A tyrosine on a helix of the MPN domain-containing protein is the landmark of the site we are looking at, and our binder is a 64-residue miniprotein.

Here is the target: MPRSLTVIDAHSRLASSDEHDNRIIQQAISLLEHRLFAQGPLLQSPQDAQDYLRLTLMPEPNEVFVACFLSSRHQVIACETLFRGTIDSATIHPRVVIQRGLERNCSALIIAHNHPSGDTEPSSADKVLTQRLKSALEYVDIRLLDHFIIGRGRPFSFAEAGLL

And here is the starting binder: MAEEFLRENPGSDSDDPAELRRELLEMLVTFEEAEAAGSGPPSPEFLARMRSDVRRYRAALAAQ

In silico complex, binder last:
């Protein structure tokens, strides 16, 4: 016999569902961190880095800019939040990104930022910033592998769009 | 600006990675200032110096 849910029952299920969902998300983040920072032949695809960035950046209420520093074998050395707040060419300077890359002794870089609106289309500012970073990184022998924009659904990839 | 940097910084014999990193960052500041001023691409000499410093920096790190 079907029963109608009371307001209290529906509220309890929603709260439990949110808590359950958050646990799943944290477990997935932990698994991906293990894969990304593990060394050896079982290492991580570019997809694992993208999934990690999606899970960590999608819930951010404001724009956040992250850099994943990679070794010459494209193993993840570190992923760092470099900027928080409005992301544009006035707040993100290539020298700051390069300084951290040199300190990490990285050979390659993946960058990402989120659009809290959910829209993944790159702005003109995003394109200008990406080209400036790519050009500056090449002078110090660091390869920019991709720039992801995280929103709803599939991230936008600058590399897949031919914008690198 | 880049010509002035090369004249004032004739190159270091040091393989101290902190010194090499500092020099690289100073060269990047010079490059960014030249871009802002509307200058063309860096000279081949400036670029050669940067690439040499990068190689020396990485070698110095590997030796530690």
């Amino acid at each position: 016999m079907p029963r109608s849910l009371t307001v209290i029952d529906a509220h309890s299920r929603l709260a439990s569902s949110d808590e359950h969902d958050n646990r799943i998300i944290q477990q997935a983040i932990s698994l991906l961190e293990h894969r990304l920072f593990a060394q050896g032949p079982l290492l991580q695809s570019p997809q694992d880095a993208q999934d990690y960035l999606r899970l960590t950046l999608m819930p951010e209420p404001n724009e956040v800019f992250v850099a994943c520093f990679l070794s010459s074998r494209h193993q993840v050395i570190a992923c760092e939040t470099l900027f928080r707040g409005t992301i544009d060419s006035a707040t993100i300077h290539p020298r700051v990104v390069i300084q951290r890359g040199l300190e990490r002794n990285c050979s390659a870089l993946i960058i990402a930022h989120n659009h809290p609106s959910g829209d993944t289309e790159p702005s003109s500012a995003d394109k200008v910033l990406t080209q400036r970073l790519k050009s500056a990184l090449e002078y110090v022998d660091i390869r920019l592998l991709d720039h992801f924009i995280i929103g709803r659904g599939r991230p936008f990839s600058f590399a897949e769009a031919g914008l690198l | 600006m880049a010509e002035e940097f090369l004249r004032e910084n004739p190159g270091s014999d040091s393989d101290d990675p902190a010194e090499l990193r500092r020099e690289l960052l100073e060269m990047l500041v010079t490059f960014e200032e030249a871009e802002a001023a509307g200058s063309g691409p860096p000279s081949p000499e400036f670029l050669a110096r940067m690439r040499s410093d990068v190689r020396r920096y990485r070698a110095a790190l590997a030796a530690q």

That tyrosine is the target's Y139. The site also takes in V140, a helix bearing R95, I98, Q99, L102 and E103, and loop residues including N105, C106 and D141. Every structure and effect here comes from computational prediction, not measurement. We compare each variant with the reference, the best design so far, beginning with the starting binder.

We begin with L28I, on the binder's second helix, where leucine rests against the target's I98. Applied to the reference, this change is predicted to strongly disfavor binding. No reliable pose emerges. Isoleucine branches closer to the backbone, which may fit poorly among its present neighbours.

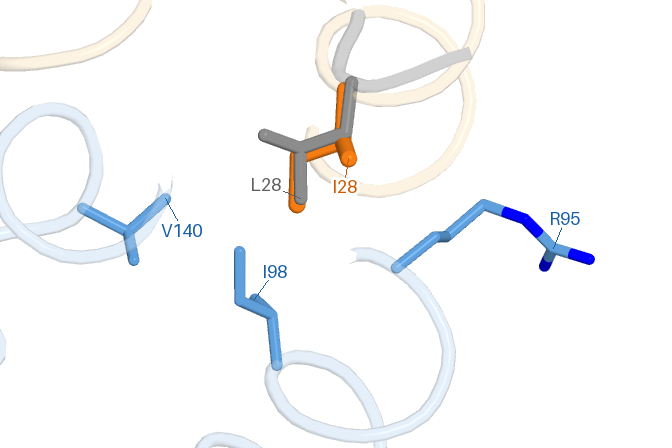
L28I overlaid on the earlier design's pose, with the old side chain gray, the new one orange, and target residues R95, I98 and V140 blue. Only one of the repeated predictions is pictured each time, with dashes for its possible hydrogen bonds; only those that persist from model to model count as bonds in the text.

On the same helix, E32L replaces a glutamate that hydrogen-bonds to the backbone of the target's R95. In the model, it renders the binder less sticky toward the target. The binder's placement is uncertain, but a leucine side chain cannot make that bond, which may matter.

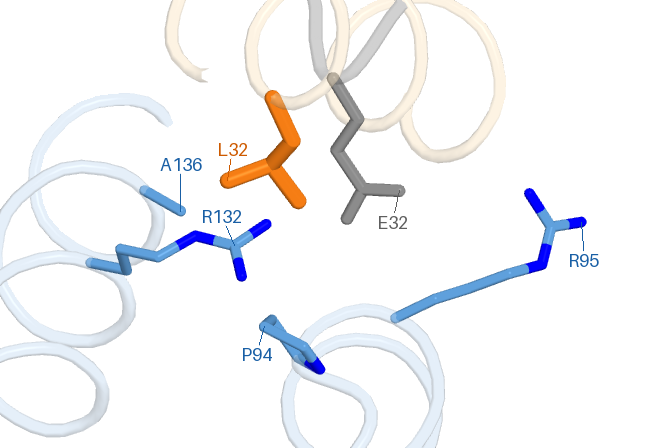
E32L with target residues P94, R95, R132 and A136.

R21I, also on the second helix, changes an arginine lying against the target's L102 and E103. Following it, the complex shows severely impaired predicted binding. There is no dependable structure to inspect, though isoleucine plausibly lacks the reach and positive charge that suit E103.

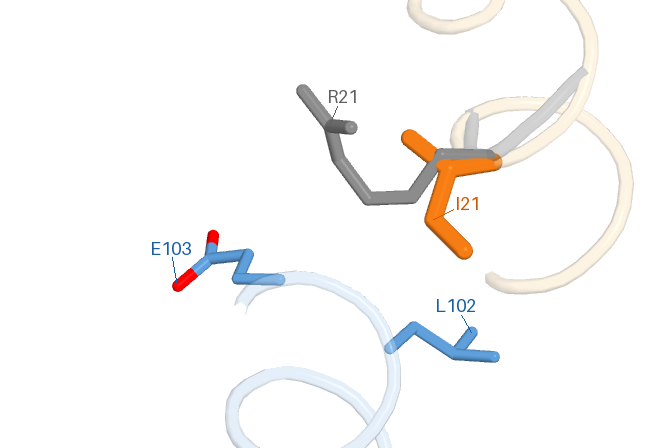
R21I overlaid on the earlier pose, with target residues L102 and E103.

Now to the binder's loop, where P42 leans on the target's Y139. P42Y: a much worse binder, by prediction. The model cannot place it with confidence. Proline's compact, rigid ring may shape the loop against Y139.

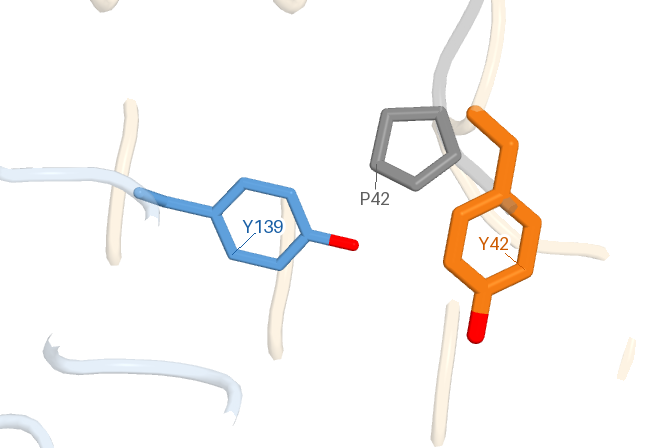
P42Y overlaid on the earlier pose, with target residue Y139.

M50F changes a methionine that meets the same target tyrosine from the binder's third helix. This is computed to weigh heavily against binding. No clear pose results; perhaps a stiff ring cannot settle where flexible methionine does.

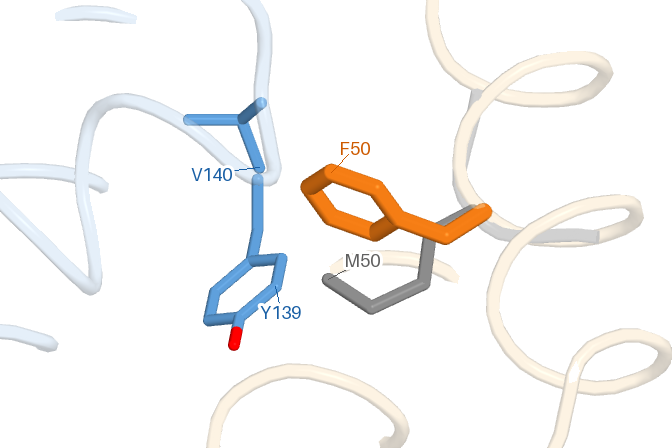
M50F overlaid on the earlier pose, with target residues Y139 and V140.

E32W puts tryptophan in place of the glutamate bonded to the target's R95 backbone. This is expected to make the binder less sticky. Its contacts are unresolved, but a bulky ring may be a poor substitute for a charged group near the target's arginines.

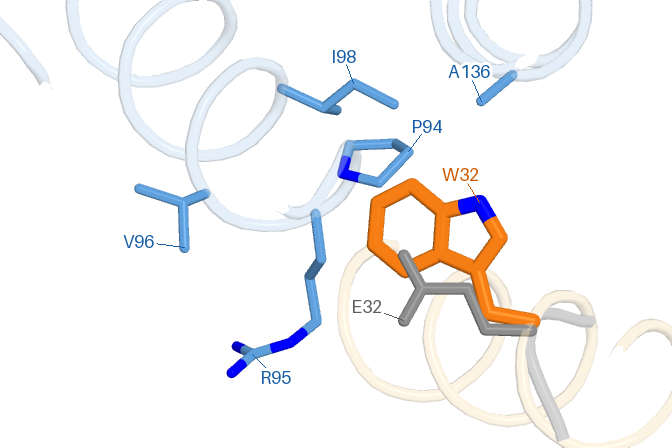
E32W overlaid on the earlier pose, with target residues P94, R95, V96, I98 and A136.

On the third helix, R58L removes an arginine that hydrogen-bonds to the target's N105 and the backbone of C106. After this change, modelled binding falls sharply. We get no trustworthy pose, and the likely cost is those bonds, which leucine's side chain cannot supply.

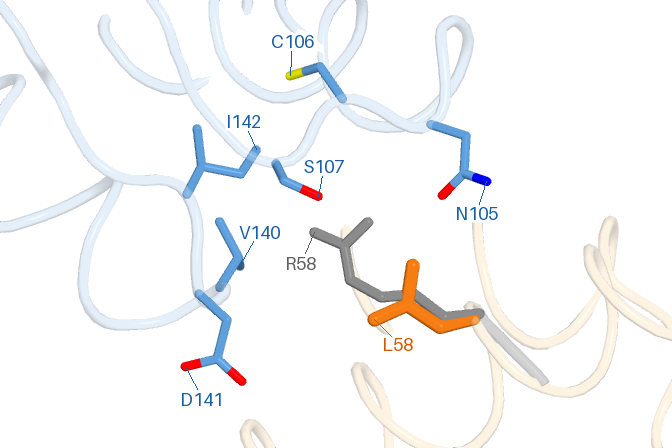
R58L overlaid on the earlier pose, with target residues including N105, C106 and D141.

The binder's L25, on the second helix, sits against the target's Q99. L25S: a worse predicted binder. How it docks is unclear, but small, polar serine probably covers less of the target helix.

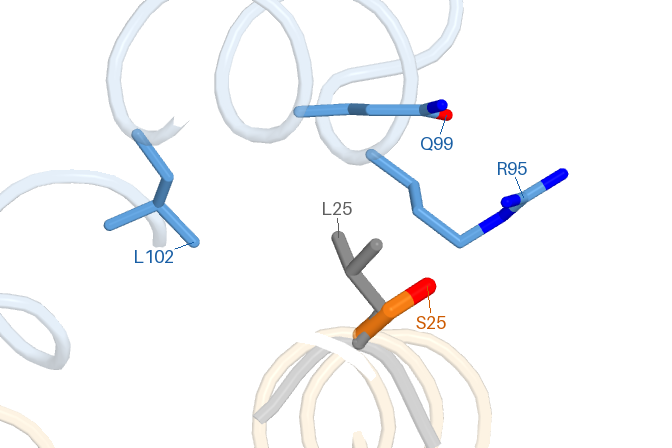
L25S overlaid on the earlier pose, with target residues R95, Q99 and L102.

E32Y offers tyrosine where glutamate bonds to the target's R95 backbone. Applied to the reference, it disfavors binding in the model. The pose is again uncertain. Taken with leucine and tryptophan, this suggests that uncharged bulk does not replace the carboxylate.

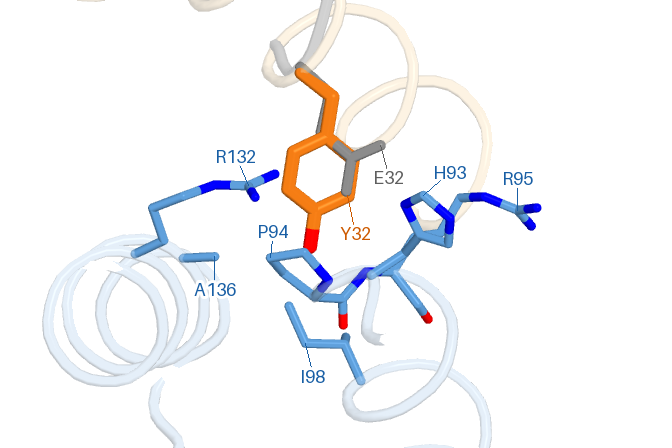
E32Y overlaid on the earlier pose, with target residues including P94, R95 and R132.

R58Y exchanges the arginine bonded to the target's N105 and C106 for tyrosine. It leaves the binder far less sticky by prediction, with no convincing pose. Tyrosine can hydrogen-bond, but like leucine it lacks arginine's charge and flexible reach, which this target loop seems to prefer.

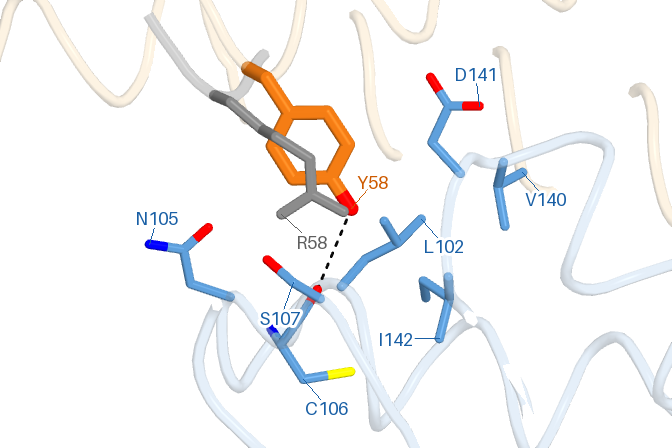
R58Y with target residues including N105, C106, S107 and D141.

Our reference is still the starting binder. F31I changes a second-helix phenylalanine that touches the target's Y139. Following this change, the complex shows greatly improved predicted binding. Isoleucine keeps the Y139 contact, and the binder's L28 now reaches that tyrosine too, while E32 loses its bond to the target's R95 backbone. The smaller side chain may let the helix settle around Y139. We carry F31I forward.

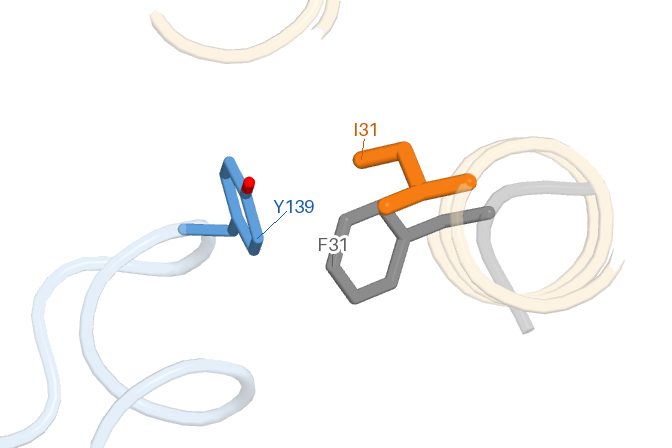
F31I with target residue Y139.

On this background, the binder's L28 touches the target's I98 and Y139. L28I: a better binder, the model says. Isoleucine keeps those partners and adds V140. The binder's L25 gains contact with the target's R95, while E32 loses a salt bridge it makes to R95 in the reference. Since the same change fares badly alongside F31, the smaller I31 probably lets it fit. L28I/F31I becomes the reference.

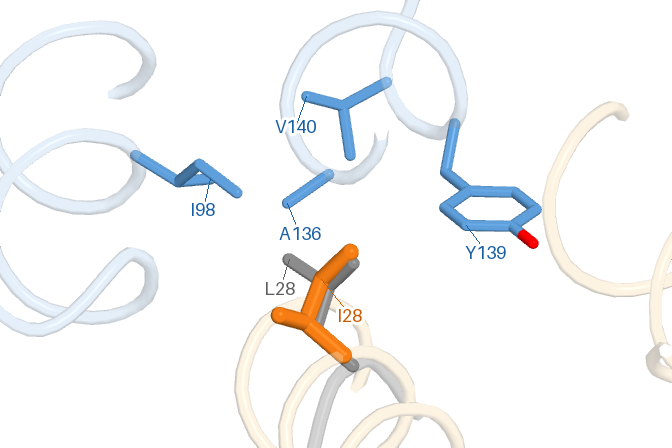
L28I with target residues I98, A136, Y139 and V140.

Next door, V29D changes a valine resting on the target's R95. Applied to the reference, it is roughly binding-neutral in the prediction. Aspartate keeps the contact and adds a salt bridge to R95, whose benefit may be offset by the cost of shedding water. Valine stays.

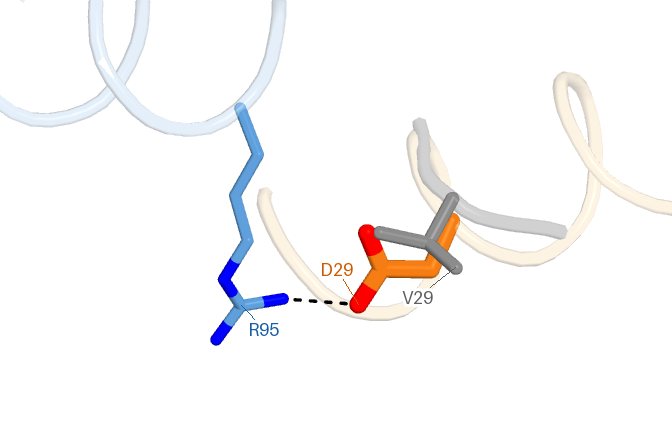
V29D with target residue R95.

P42V replaces the loop proline lying against the target's Y139. This variant is predicted to be much less sticky, and its placement is unresolved. Valine is close to proline in size, so together with the tyrosine result, this points toward a need for proline's backbone constraint.

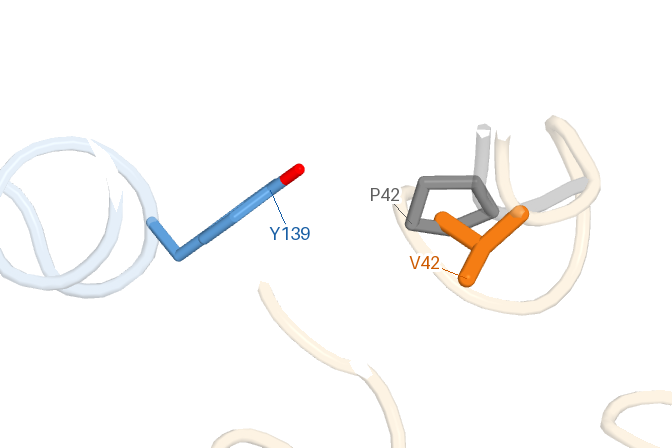
P42V overlaid on the earlier pose, with target residue Y139.

On the third helix, V54N changes a valine in contact with the target's V140 and D141. Afterward, the complex shows essentially unchanged computed binding. Asparagine stays against V140 and hydrogen-bonds to its backbone and to D141. The binder's R58 also bonds to the V140 backbone, while L25 loses touch with the target's R95. Gains and losses may cancel, and we keep valine.

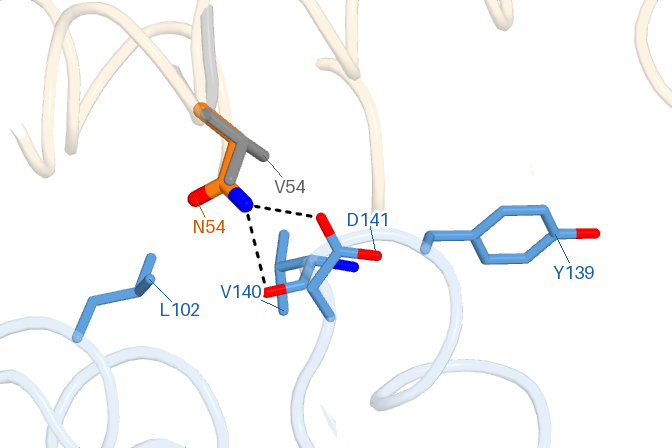
V54N with target residues L102, Y139, V140 and D141.

In the reference, the binder's R21 lies along the target's L102 and E103 and forms a salt bridge with E103. R21N: a far worse predicted binder. Asparagine hardly reaches either residue. As with isoleucine, a shorter, neutral side chain apparently gives up both packing and charge pairing.

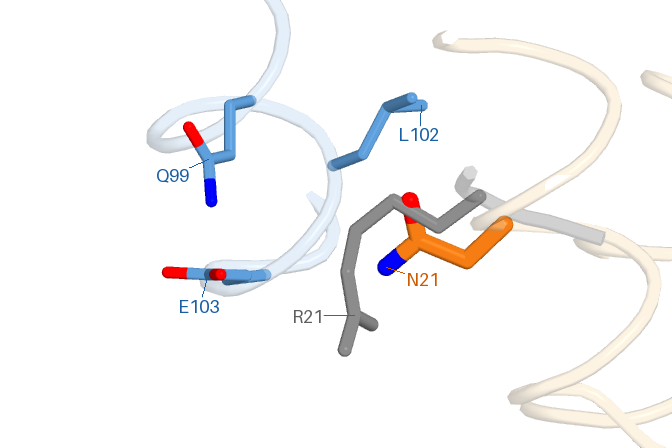
R21N with target residues Q99, L102 and E103.

A2Y takes us to the binder's first helix, where alanine has no lasting contact with the target. Applied to the reference, the change is predicted to favor binding. Tyrosine makes no consistent target contact either, so the contacts do not explain the gain. A2Y joins the reference.

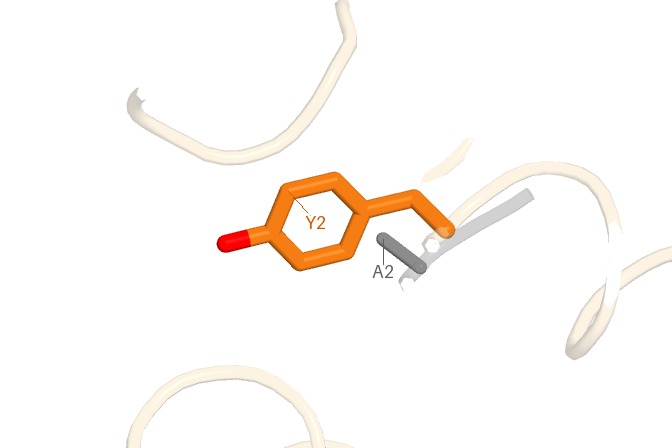
A2Y, with no target residue close enough to be drawn.

V54A trims the third-helix valine that meets the target's V140 and D141. In the model, this renders the binder less sticky. Alanine only grazes D141, although the binder's R58 gains a bond to the target's V140 backbone. Since asparagine is tolerated, the position probably needs enough size to reach the target. Valine remains.

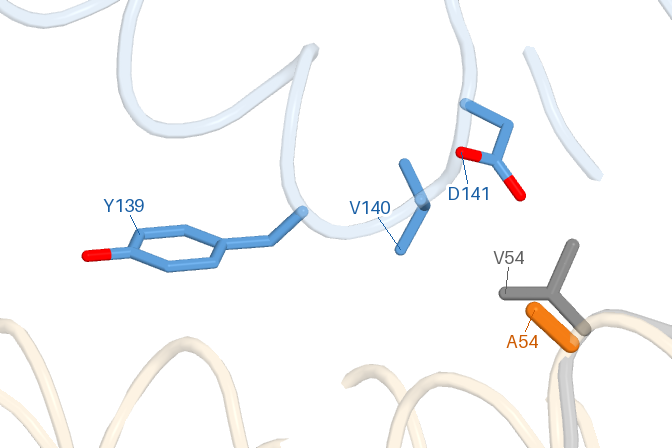
V54A with target residues Y139, V140 and D141.

The best design overall is therefore A2Y/L28I/F31I, with a confidently modelled interface and far better predicted binding than the start.

Here is its sequence: MYEEFLRENPGSDSDDPAELRRELLEMIVTIEEAEAAGSGPPSPEFLARMRSDVRRYRAALAAQ

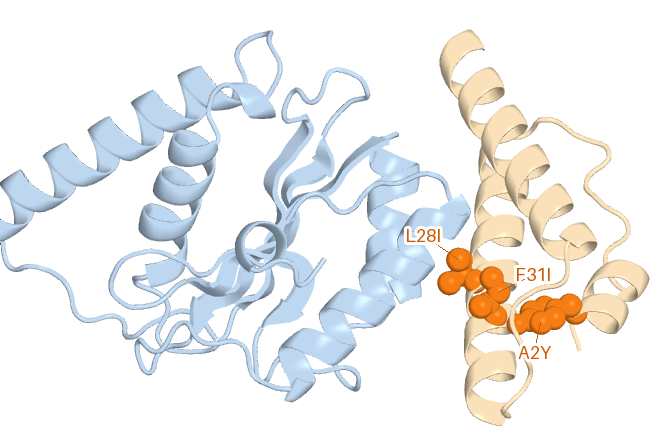
The whole final complex, with the target pale blue, the binder pale orange, and the A2Y/L28I/F31I side chains as orange spheres.

So what does this target want? The predictions favor closely fitted hydrophobic side chains around its Y139: the binder's I28, I31, P42, L47 and M50. They prefer isoleucine to phenylalanine at 31, and isoleucine at 28 only once that change is made. Along the target's R95 to E103 stretch, they favor a long, positive arginine at binder position 21 and leucine at 25, with L24 and Y57 also covering the target's L102.

Among the polar contacts, they favor the binder's R58 for the target's N105 and C106, and glutamate at 32, which ends up against the target's P94 and paired with R132. Binder position 29 accepts valine or aspartate, 54 accepts valine or asparagine, and tyrosine at 2 helps without an evident reason. The predictions argue against replacing the loop proline or either of those binder arginines, putting phenylalanine at 50 or uncharged bulk at 32, and shrinking the side chain at 25 or 54.